The target is 4-hydroxybenzoyl-CoA thioesterase from an Acidobacteriota bacterium.

Target sequence: MTDDFYRVNVRVHWADTDAAGVVWFGNFLRFFEEAEDELFRALGRTRMELIEDFGILMPRAEASCRFRSPARAEEVLEIGIAVESITDRRIAYKFEARERDTRRLVCEGAYRVACVSQKTFKATEFPAKLRGLFKRMDELVTAQRQDKSERGAGWA

Starting nanobody, numbered sequentially along the chain: QVQLQESGGGLVQPGGSLRLSCAASGFTFSSYSMSWVRQAPGEGREWVSDIFSSGNATFYADSVKGRFTIARDNVKNTLYLLMDSLKSDDTAVYYCARVPLDSDDPVEDPNTHWGQGTQVTVSS

Computed backbone of the complex, before any changes:
């Protein structure tokens, strides 16, 4: 009940599935990245604007998935993204994918995101002017958690 | 009635360690970003470190990176600064600060709330 996830819905399309009729495992990484993109979009930014305006790239230094149950075409997955940590050099995300209606846990994931200069392609720190965006990102997850808790008074 | 009370300062030898605490009351601690800011004798205030309301995001001034660790306990309403490998240049009064909700610069924002400060002195 007390979770820190910002959540977006993704419908599983036939093209997301494999020969067994379930989501091909690699597509969960794409679903997780879509949730990150929607989080930034909710903050008024696109990934391309971050690159262009701040001169940085945000490569995935690590990515992981833990698969709990299959998902099939036409299911709607609620993809949760949470910020596990932010420092001057890295962001760590935590993810989960749950079927929207049953809340069945489908997949858990994590990204470790690095900061790289677009010009030099070497590791660098996030520019100080990104701190405001990161603060709003943290607040957005906190506000969504608080809103769910307040609306759902009595559900815990 | 925002109240911030720092403690844990003192005299320490170079290379030593201290842990500062800041007890917070009179507001919802878990909703605010918090900062440590220091002021050496005859100097302006210098930002040291930030931690966001969740406790998950931390930032440090270049002068303290790798030596200082900021942390918070949202259950106990307490902010911490663990200071390792202390140098004489770290001698200052250290202030706990509550960052205004819409602020990027706690030092310059007039709505920042400050504690009373705790003295840290690093000398041989």
């Amino acid at each position: 009940m007390t979770d820190d996830f910002y959540r977006v819905n993704v419908r599983v399309h036939w093209a997301d599935t494999d020969a067994a009729g379930v989501v091909w495992f690699g597509n969960f990484l794409r679903f997780f990245e879509e949730a990150e993109d929607e989080l930034f979009r909710a903050l008024g930014r696109t990934r391309m604007e971050l690159i262009e305006d701040f001169g940085i790239l945000m490569p995935r230094a690590e990515a992981s998935c833990r698969f709990r149950s299959p998902a099939r075409a036409e299911e709607v997955l609620e993809i949760g993204i949470a910020v596990e940590s932010i420092t001057d050099r890295r962001i760590a995300y935590k993810f989960e994918a749950r079927e929207r209606d049953t809340r069945r846990l489908v997949c858990e994931g994590a990204y470790r995101v690095a900061c790289v200069s677009q010009k030099t392609f070497k590791a660098t720190e996030f520019p100080a002017k990104l701190r405001g965006l990161f603060k709003r990102m943290d607040e957005l997850v906190t506000a969504q958690r608080q809103d769910k808790s307040e609306r759902g008074a009595g559900w815990a | 009635q925002v109240q911030l009370q720092e403690s844990g300062g003192g005299l320490v030898q170079p290379g030593g360690s201290l842990r500062l605490s800041c007890a917070a009351s009179g507001f919802t601690f878990s909703s605010y970003s918090m900062s440590w800011v220091r002021q050496a004798p005859g100097e302006g205030r210098e930002w040291v470190s930030d931690i966001f309301s969740s406790g998950n995001a931390t930032f440090y001034a270049d002068s303290v990176k790798g030596r200082f660790t900021i942390a918070r306990d949202n259950v106990k309403n307490t902010l911490y600064l663990l200071m390792d490998s202390l140098k004489s240049d770290d001698t200052a009064v250290y202030y706990c600060a509550r960052v205004p909700l819409d602020s990027d610069d706690p030092v310059e924002d007039p709505n920042t709330h400050w504690g009373q400060g705790t003295q840290v002195t690093v000398s041989s």

Every structure and every effect on binding described here is computed rather than measured.

Trial 1 applies F52S/S54Y/T58I to the starting design, and predicted affinity is much higher. All three swaps lie in the binder's CDR2. Ser52 gives up the old ring's contact with target Phe134 but hydrogen-bonds to target Asp138. The binder's Tyr54 lies along the target helix at Asp138, Glu139 and Thr142, where serine reached only Asp138. Position 58 keeps its backbone hydrogen bond to target Ile86, and binder Asp50 gains a salt bridge to target Lys135. A smaller residue at 52 may let the loop settle against the helix, though no swap is tested alone. This variant becomes the parent.

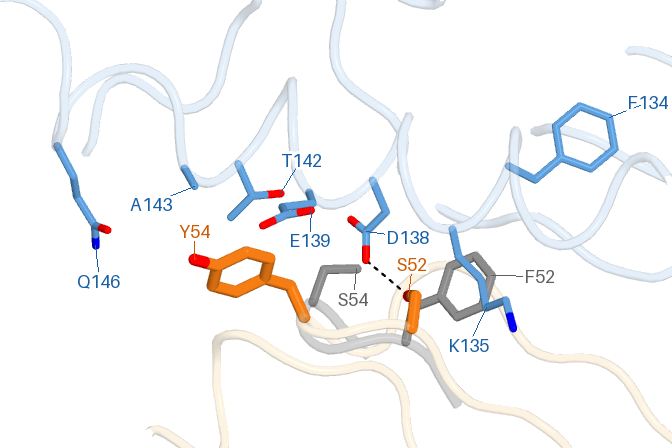
F52S and S54Y near target Lys135, Asp138, Glu139 and Thr142, with old side chains gray, new ones orange and target residues blue. These views use one predicted model apiece and draw its polar contacts as dashes; the discussion ignores those that don't recur across predictions.

Trial 2, S33F/I58L, is predicted to diminish binding sharply. In the parent, Ser33 of CDR1 only grazes target Lys135, and binder Ile58 pairs with target Ile86 through its backbone. The variant cannot be placed reliably on the target, so its contacts are unknown. A phenyl ring at 33 may be too bulky beside the lysine.

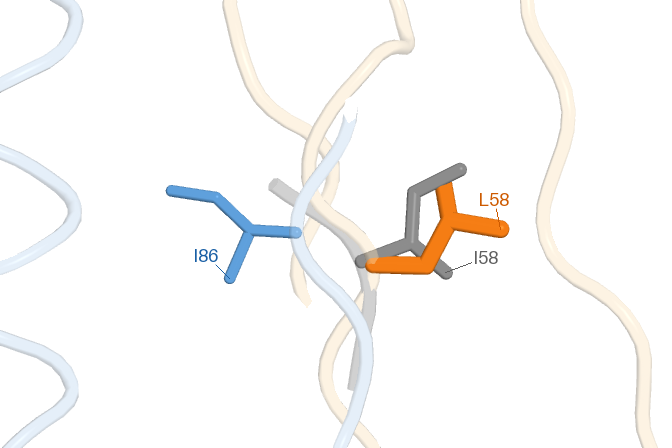
I58L beside target Ile86.

With G55Q/I58L in trial 3, the modelled interface deteriorates badly. Binder Gly55 sits in CDR2 at the edge of target Asp138, and the variant has no dependable pose to compare. Glycine allows backbone turns that glutamine strains to adopt, which could matter here, but I58L may also be responsible.

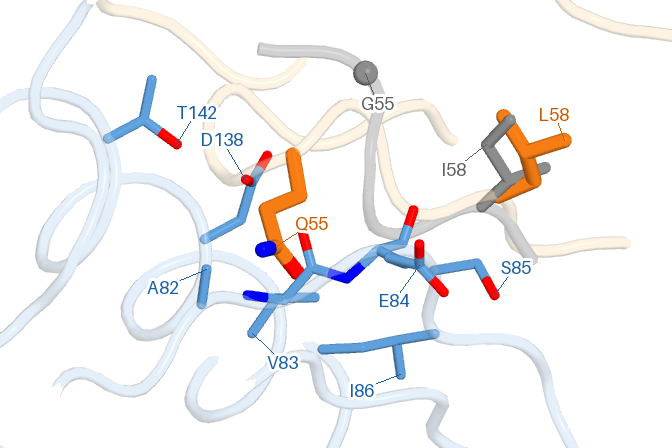
G55Q and I58L overlaid on the parent's pose, near target Val83 to Ile86 and Asp138.

Trial 4 makes G55A/L101I/S103K, and predicted binding is greatly reduced. Binder Ala55 brushes target Asp138 much as glycine did. In CDR3, Leu101 had rested against target Glu139 and Ser103 had a backbone hydrogen bond to target Lys135, while neither replacement holds a lasting contact. Lys103 also adds positive charge near a basic stretch of the target. New hydrogen bonds from binder Ser33 to target Glu139 apparently do not compensate.

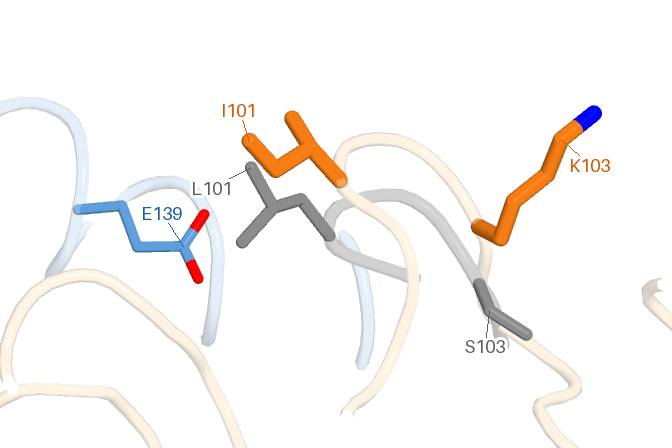
L101I and S103K with target Glu139.

For S31Y/I58L/F59L, trial 5, predicted affinity is far lower. No trustworthy complex emerges. The parent's Ser31 in CDR1 hardly reaches target Glu139, but its Phe59 in CDR2 nestles among target Ile86, Thr87, Asp88, Arg131 and Phe134. Leucine may cover that patch less well than a flat ring, although I58L again confounds the reading.

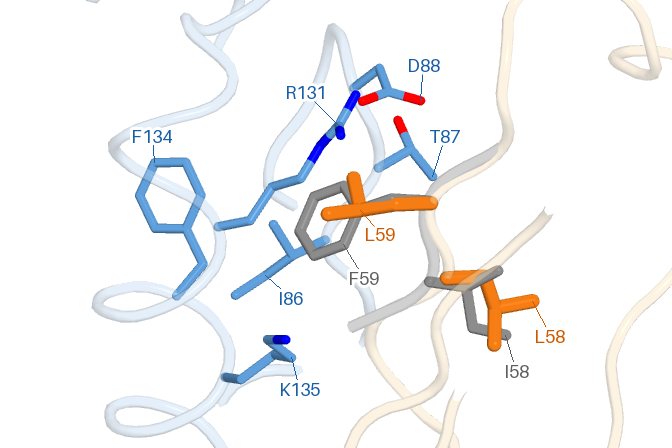
F59L and I58L overlaid on the parent's pose, with target Ile86, Asp88, Arg131 and Phe134.

Trial 6, Y54R/N56R, is predicted to boost binding. In CDR2, Arg54 trades tyrosine's packing along the helix for salt bridges to target Asp4 and Asp138, contact with Val141 and a hydrogen bond to Thr142. Binder Arg56 loses asparagine's side-chain hydrogen bond to target Asp138 but keeps the backbone bonds. It also reaches target Asp4 with a salt bridge, touches Glu84 and hydrogen-bonds to the Val83 backbone. Long, positive side chains plausibly suit this acidic patch, though the two contributions are not separated. Both swaps pass into the new parent.

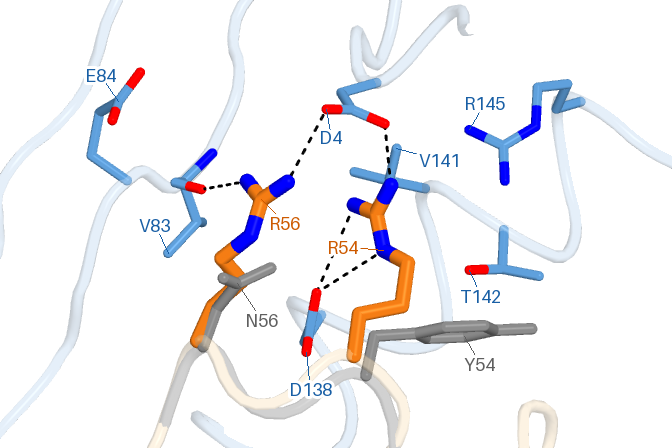
Y54R and N56R among target Asp4, Val83, Glu84, Asp138 and Thr142.

Trial 7 introduces Y32N/D104E, and predicted binding is essentially unchanged. Position 32 in CDR1 skims target Glu139 with either side chain. In CDR3, Asp104 had a salt bridge to target Arg136, whereas Glu104 only just reaches target Lys129, which suggests that the bridge contributes little. The parent stays as it is.

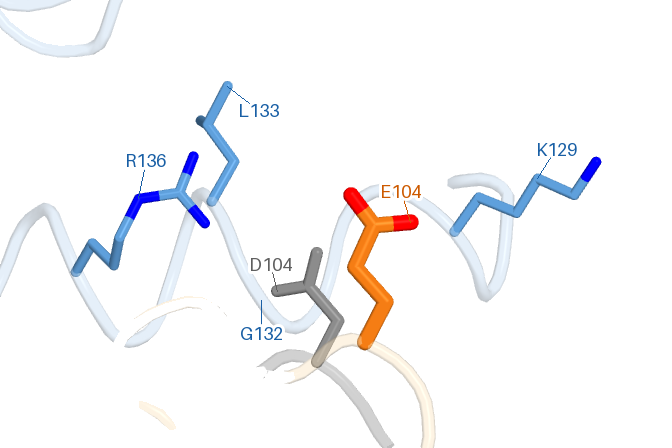
D104E near target Lys129, Gly132 and Arg136.

With D50T/S52R/R54G in trial 8, predicted affinity is much lower. The variant finds no reliable placement. In the parent's CDR2, Asp50 pairs with target Lys135, Ser52 hydrogen-bonds to target Asp138, and Arg54 bridges target Asp4 and Asp138. Threonine and glycine cannot form those salt bridges, and arginine at 52 probably brings both bulk and like charge up against the target lysine.

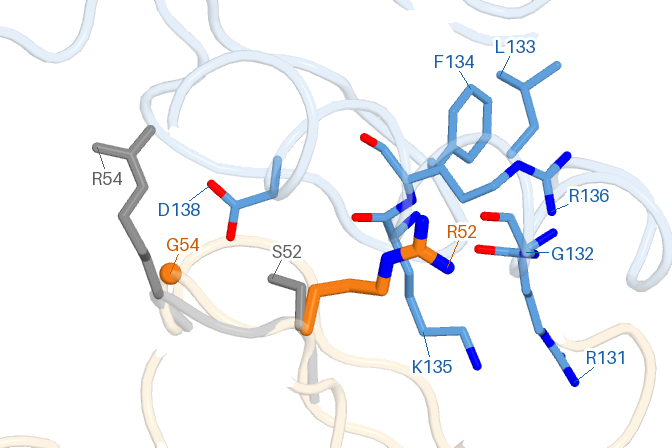
S52R and R54G overlaid on the parent's pose, beside target Phe134, Lys135 and Asp138.

Trial 9 combines Y32D/R54G/A57P, and the modelled interface deteriorates severely. Only the parent's contacts offer clues, since the new pose is uncertain. Binder Asp32 would put an acid near target Glu139, and Gly54 has no side chain to replace arginine's salt bridges. Binder Ala57 fits against target Ile86 and Lys135, and proline there could distort the backbone pairing on either side.

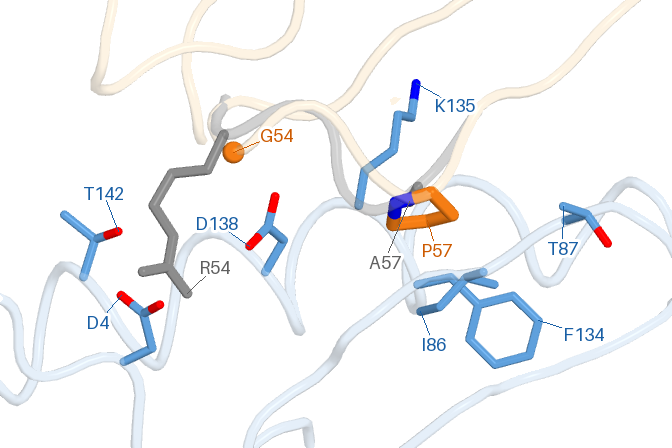
R54G and A57P overlaid on the parent's pose, with target Asp4, Ile86, Lys135 and Asp138.

Trial 10, R56W/I58R, leaves predicted binding strongly reduced. Both CDR2 positions keep their backbone hydrogen bonds to target Ile86. Binder Trp56 lies against target Asp4, Val83, Asp138 and Val141, but lacks arginine's salt bridge to Asp4 and backbone bond to Asp138. Aromatic packing may be a poor substitute for charge here. The contacts do not show whether binder Arg58 adds a cost.

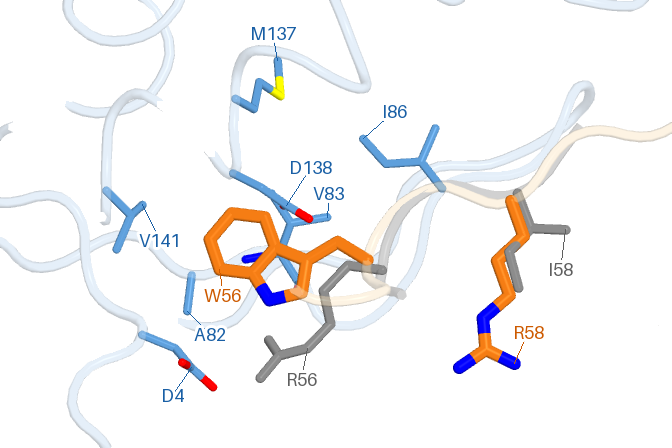
R56W and I58R with target Asp4, Val83, Ile86, Asp138 and Val141.

Trial 11 makes S53G/R54Y, and the modelled interface improves. Position 53 in CDR2 touches the target only lightly before and after. Binder Tyr54 gives up arginine's salt bridges and again lies along target Asp138, Glu139 and Thr142. Meanwhile binder Arg56 takes over the salt bridge to target Asp138 and the hydrogen bond to Thr142. One arginine may be enough for the acidic patch, leaving tyrosine to cover the helix, and glycine may help the loop adjust. The pair is carried forward in the parent.

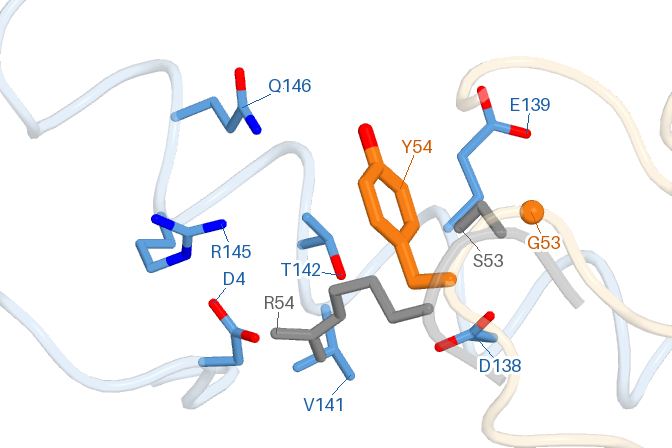
S53G and R54Y near target Asp4, Asp138, Glu139 and Thr142.

S33Y/D50L, trial 12, is predicted to diminish binding greatly. Both binder positions face target Lys135 in the parent, where Ser33 rests against it and Asp50 balances its charge. The variant's position on the target is unresolved, but leucine would leave the lysine without that acidic partner, and tyrosine might crowd it.

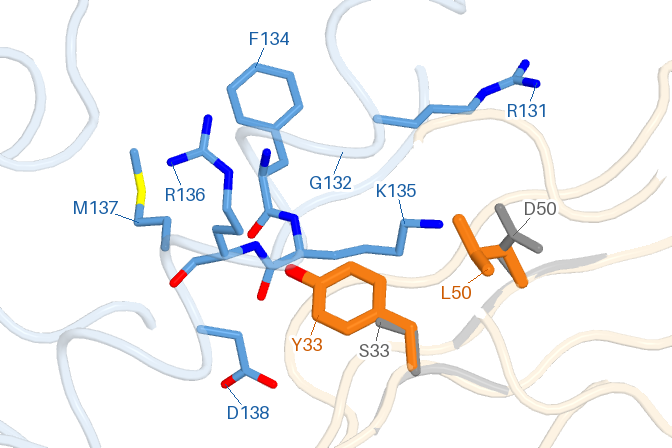
S33Y and D50L overlaid on the parent's pose, around target Lys135 and its neighbours.

In trial 13, S33Q/Y54R gives a far lower predicted affinity. Binder Gln33 stays against target Lys135 and adds a hydrogen bond to it. Binder Arg54 bridges target Asp4 and Asp138 but loses tyrosine's contact with Glu139 and Thr142. Binder Arg56 in turn loses its salt bridge to target Asp138 and its hydrogen bond to Thr142. The arginines appear to compete for one aspartate, and the larger residue at 33 may carry its own cost.

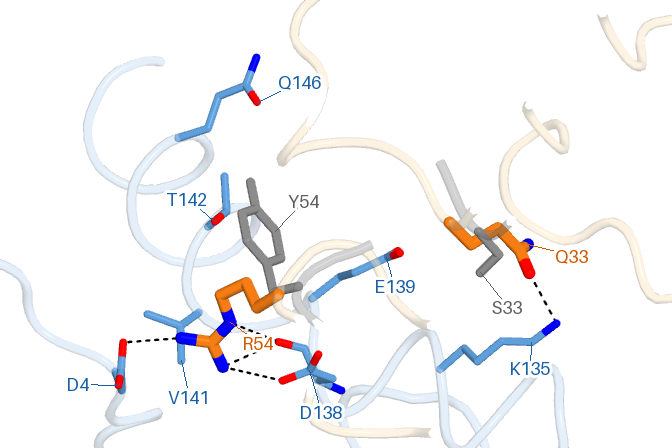
S33Q and Y54R with target Asp4, Lys135, Asp138 and Val141.

Trial 14 applies S52F/D102T, and predicted binding is heavily reduced. There is no credible pose to inspect. The parent's Asp102 in CDR3 lies at the fringe of target Gly132 and Arg136, while its Ser52 tucks against target Lys135 and hydrogen-bonds to Asp138. Phenylalanine adds bulk and removes the hydroxyl, making it the likelier cause.

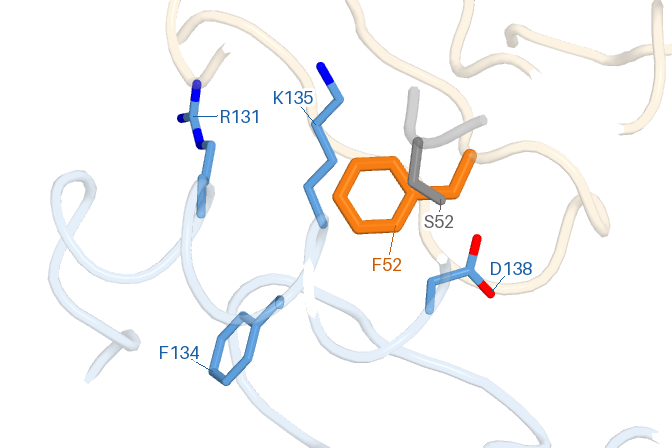
S52F beside target Phe134, Lys135 and Asp138.

With S52F/R56N in trial 15, the modelled interface deteriorates drastically. Both swaps restore starting residues, and the resulting complex is too uncertain to read. Binder Phe52 cannot make serine's hydrogen bond to target Asp138, and neutral Asn56 cannot keep arginine's salt bridges to target Asp4 and Asp138. Together they probably loosen the hold on Asp138 from two sides.

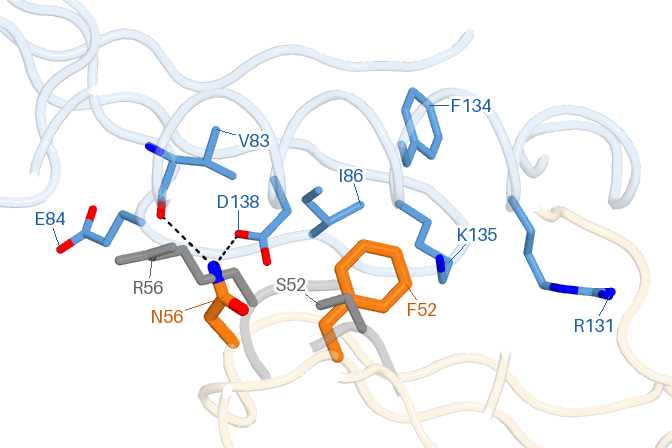
S52F and R56N with target Val83, Ile86, Lys135 and Asp138.

Trial 16, D50E/F59Q/L101W, is predicted to diminish binding by a wide margin. Without a settled pose, each swap remains suspect. Binder Glu50 keeps its charge but may be too long to pair well with target Lys135. Binder Gln59 lacks the ring that lay among target Ile86, Arg131 and Phe134, and Trp101 is much larger than the leucine that met target Glu139.

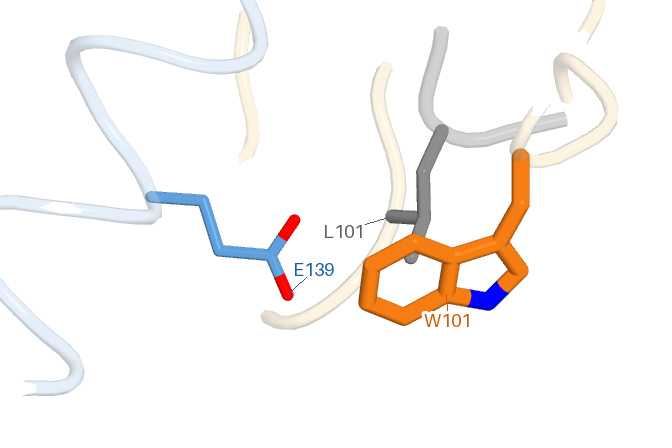
L101W overlaid on the parent's pose, next to target Glu139.

Trial 17 makes Y54R/R56N, and predicted affinity is lower. The swaps effectively move the binder's arginine from 56 to 54, where it still bridges target Asp4 and Asp138. Binder Asn56 keeps the backbone pairing with target Ile86 and hydrogen-bonds to Asp138, but misses Val83 and Thr142, and tyrosine's packing on the helix is gone. The retained salt bridges may explain why the loss is moderate.

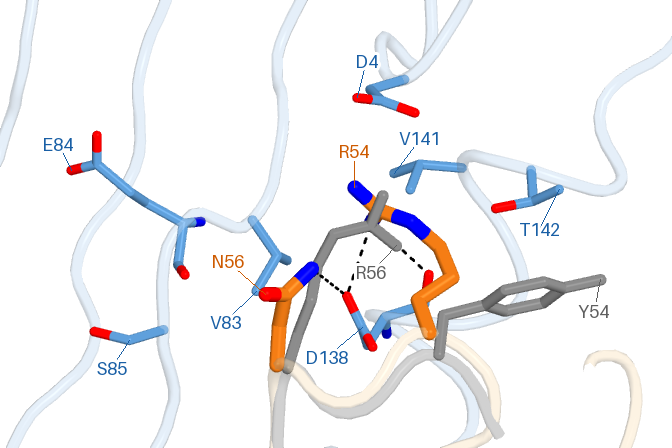
Y54R and R56N near target Asp4, Glu84, Asp138 and Thr142.

The best design overall is the trial 11 variant, which differs from the start by F52S/S53G/S54Y/N56R/T58I. Its predicted binding is greatly improved over the start, and its interface is modelled with confidence.

Final sequence: QVQLQESGGGLVQPGGSLRLSCAASGFTFSSYSMSWVRQAPGEGREWVSDISGYGRAIFYADSVKGRFTIARDNVKNTLYLLMDSLKSDDTAVYYCARVPLDSDDPVEDPNTHWGQGTQVTVSS

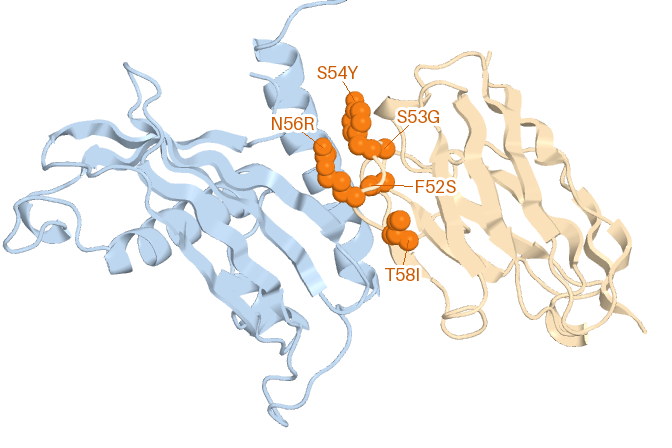
The whole final complex, with the target pale blue, the binder pale orange and side chains that differ from the start as orange spheres.

The predictions favor a binder whose CDR2 spans the target strand at Ile86 and the target helix around Lys135 and Asp138. Binder positions 56 and 58 pair with the strand through their backbones, while Ala57 and the aromatic Phe59 pack alongside. On the helix, the favored arrangement has binder Asp50 opposite target Lys135, a small hydrogen-bonding serine at 52 against target Asp138, and tyrosine at 54 over target Glu139 and Thr142. A single arginine at 56 serves target Asp4 and Asp138, with glycines nearby at 53 and 55. In CDR3, Leu101 and Ser103 add supporting contacts, while binder positions 32 and 104 tolerate asparagine and glutamate respectively.

The predictions disfavor variants with bulky residues at binder positions 33 or 52, glycine at 54, proline at 57, or replacements for Asp50, Gly55, Arg56 or Phe59. They also favor Tyr54 over a second arginine, and isoleucine over leucine or arginine at 58, a preference that the backbone contact there does not explain. Because every trial combines swaps, these preferences are better supported as a set than one by one.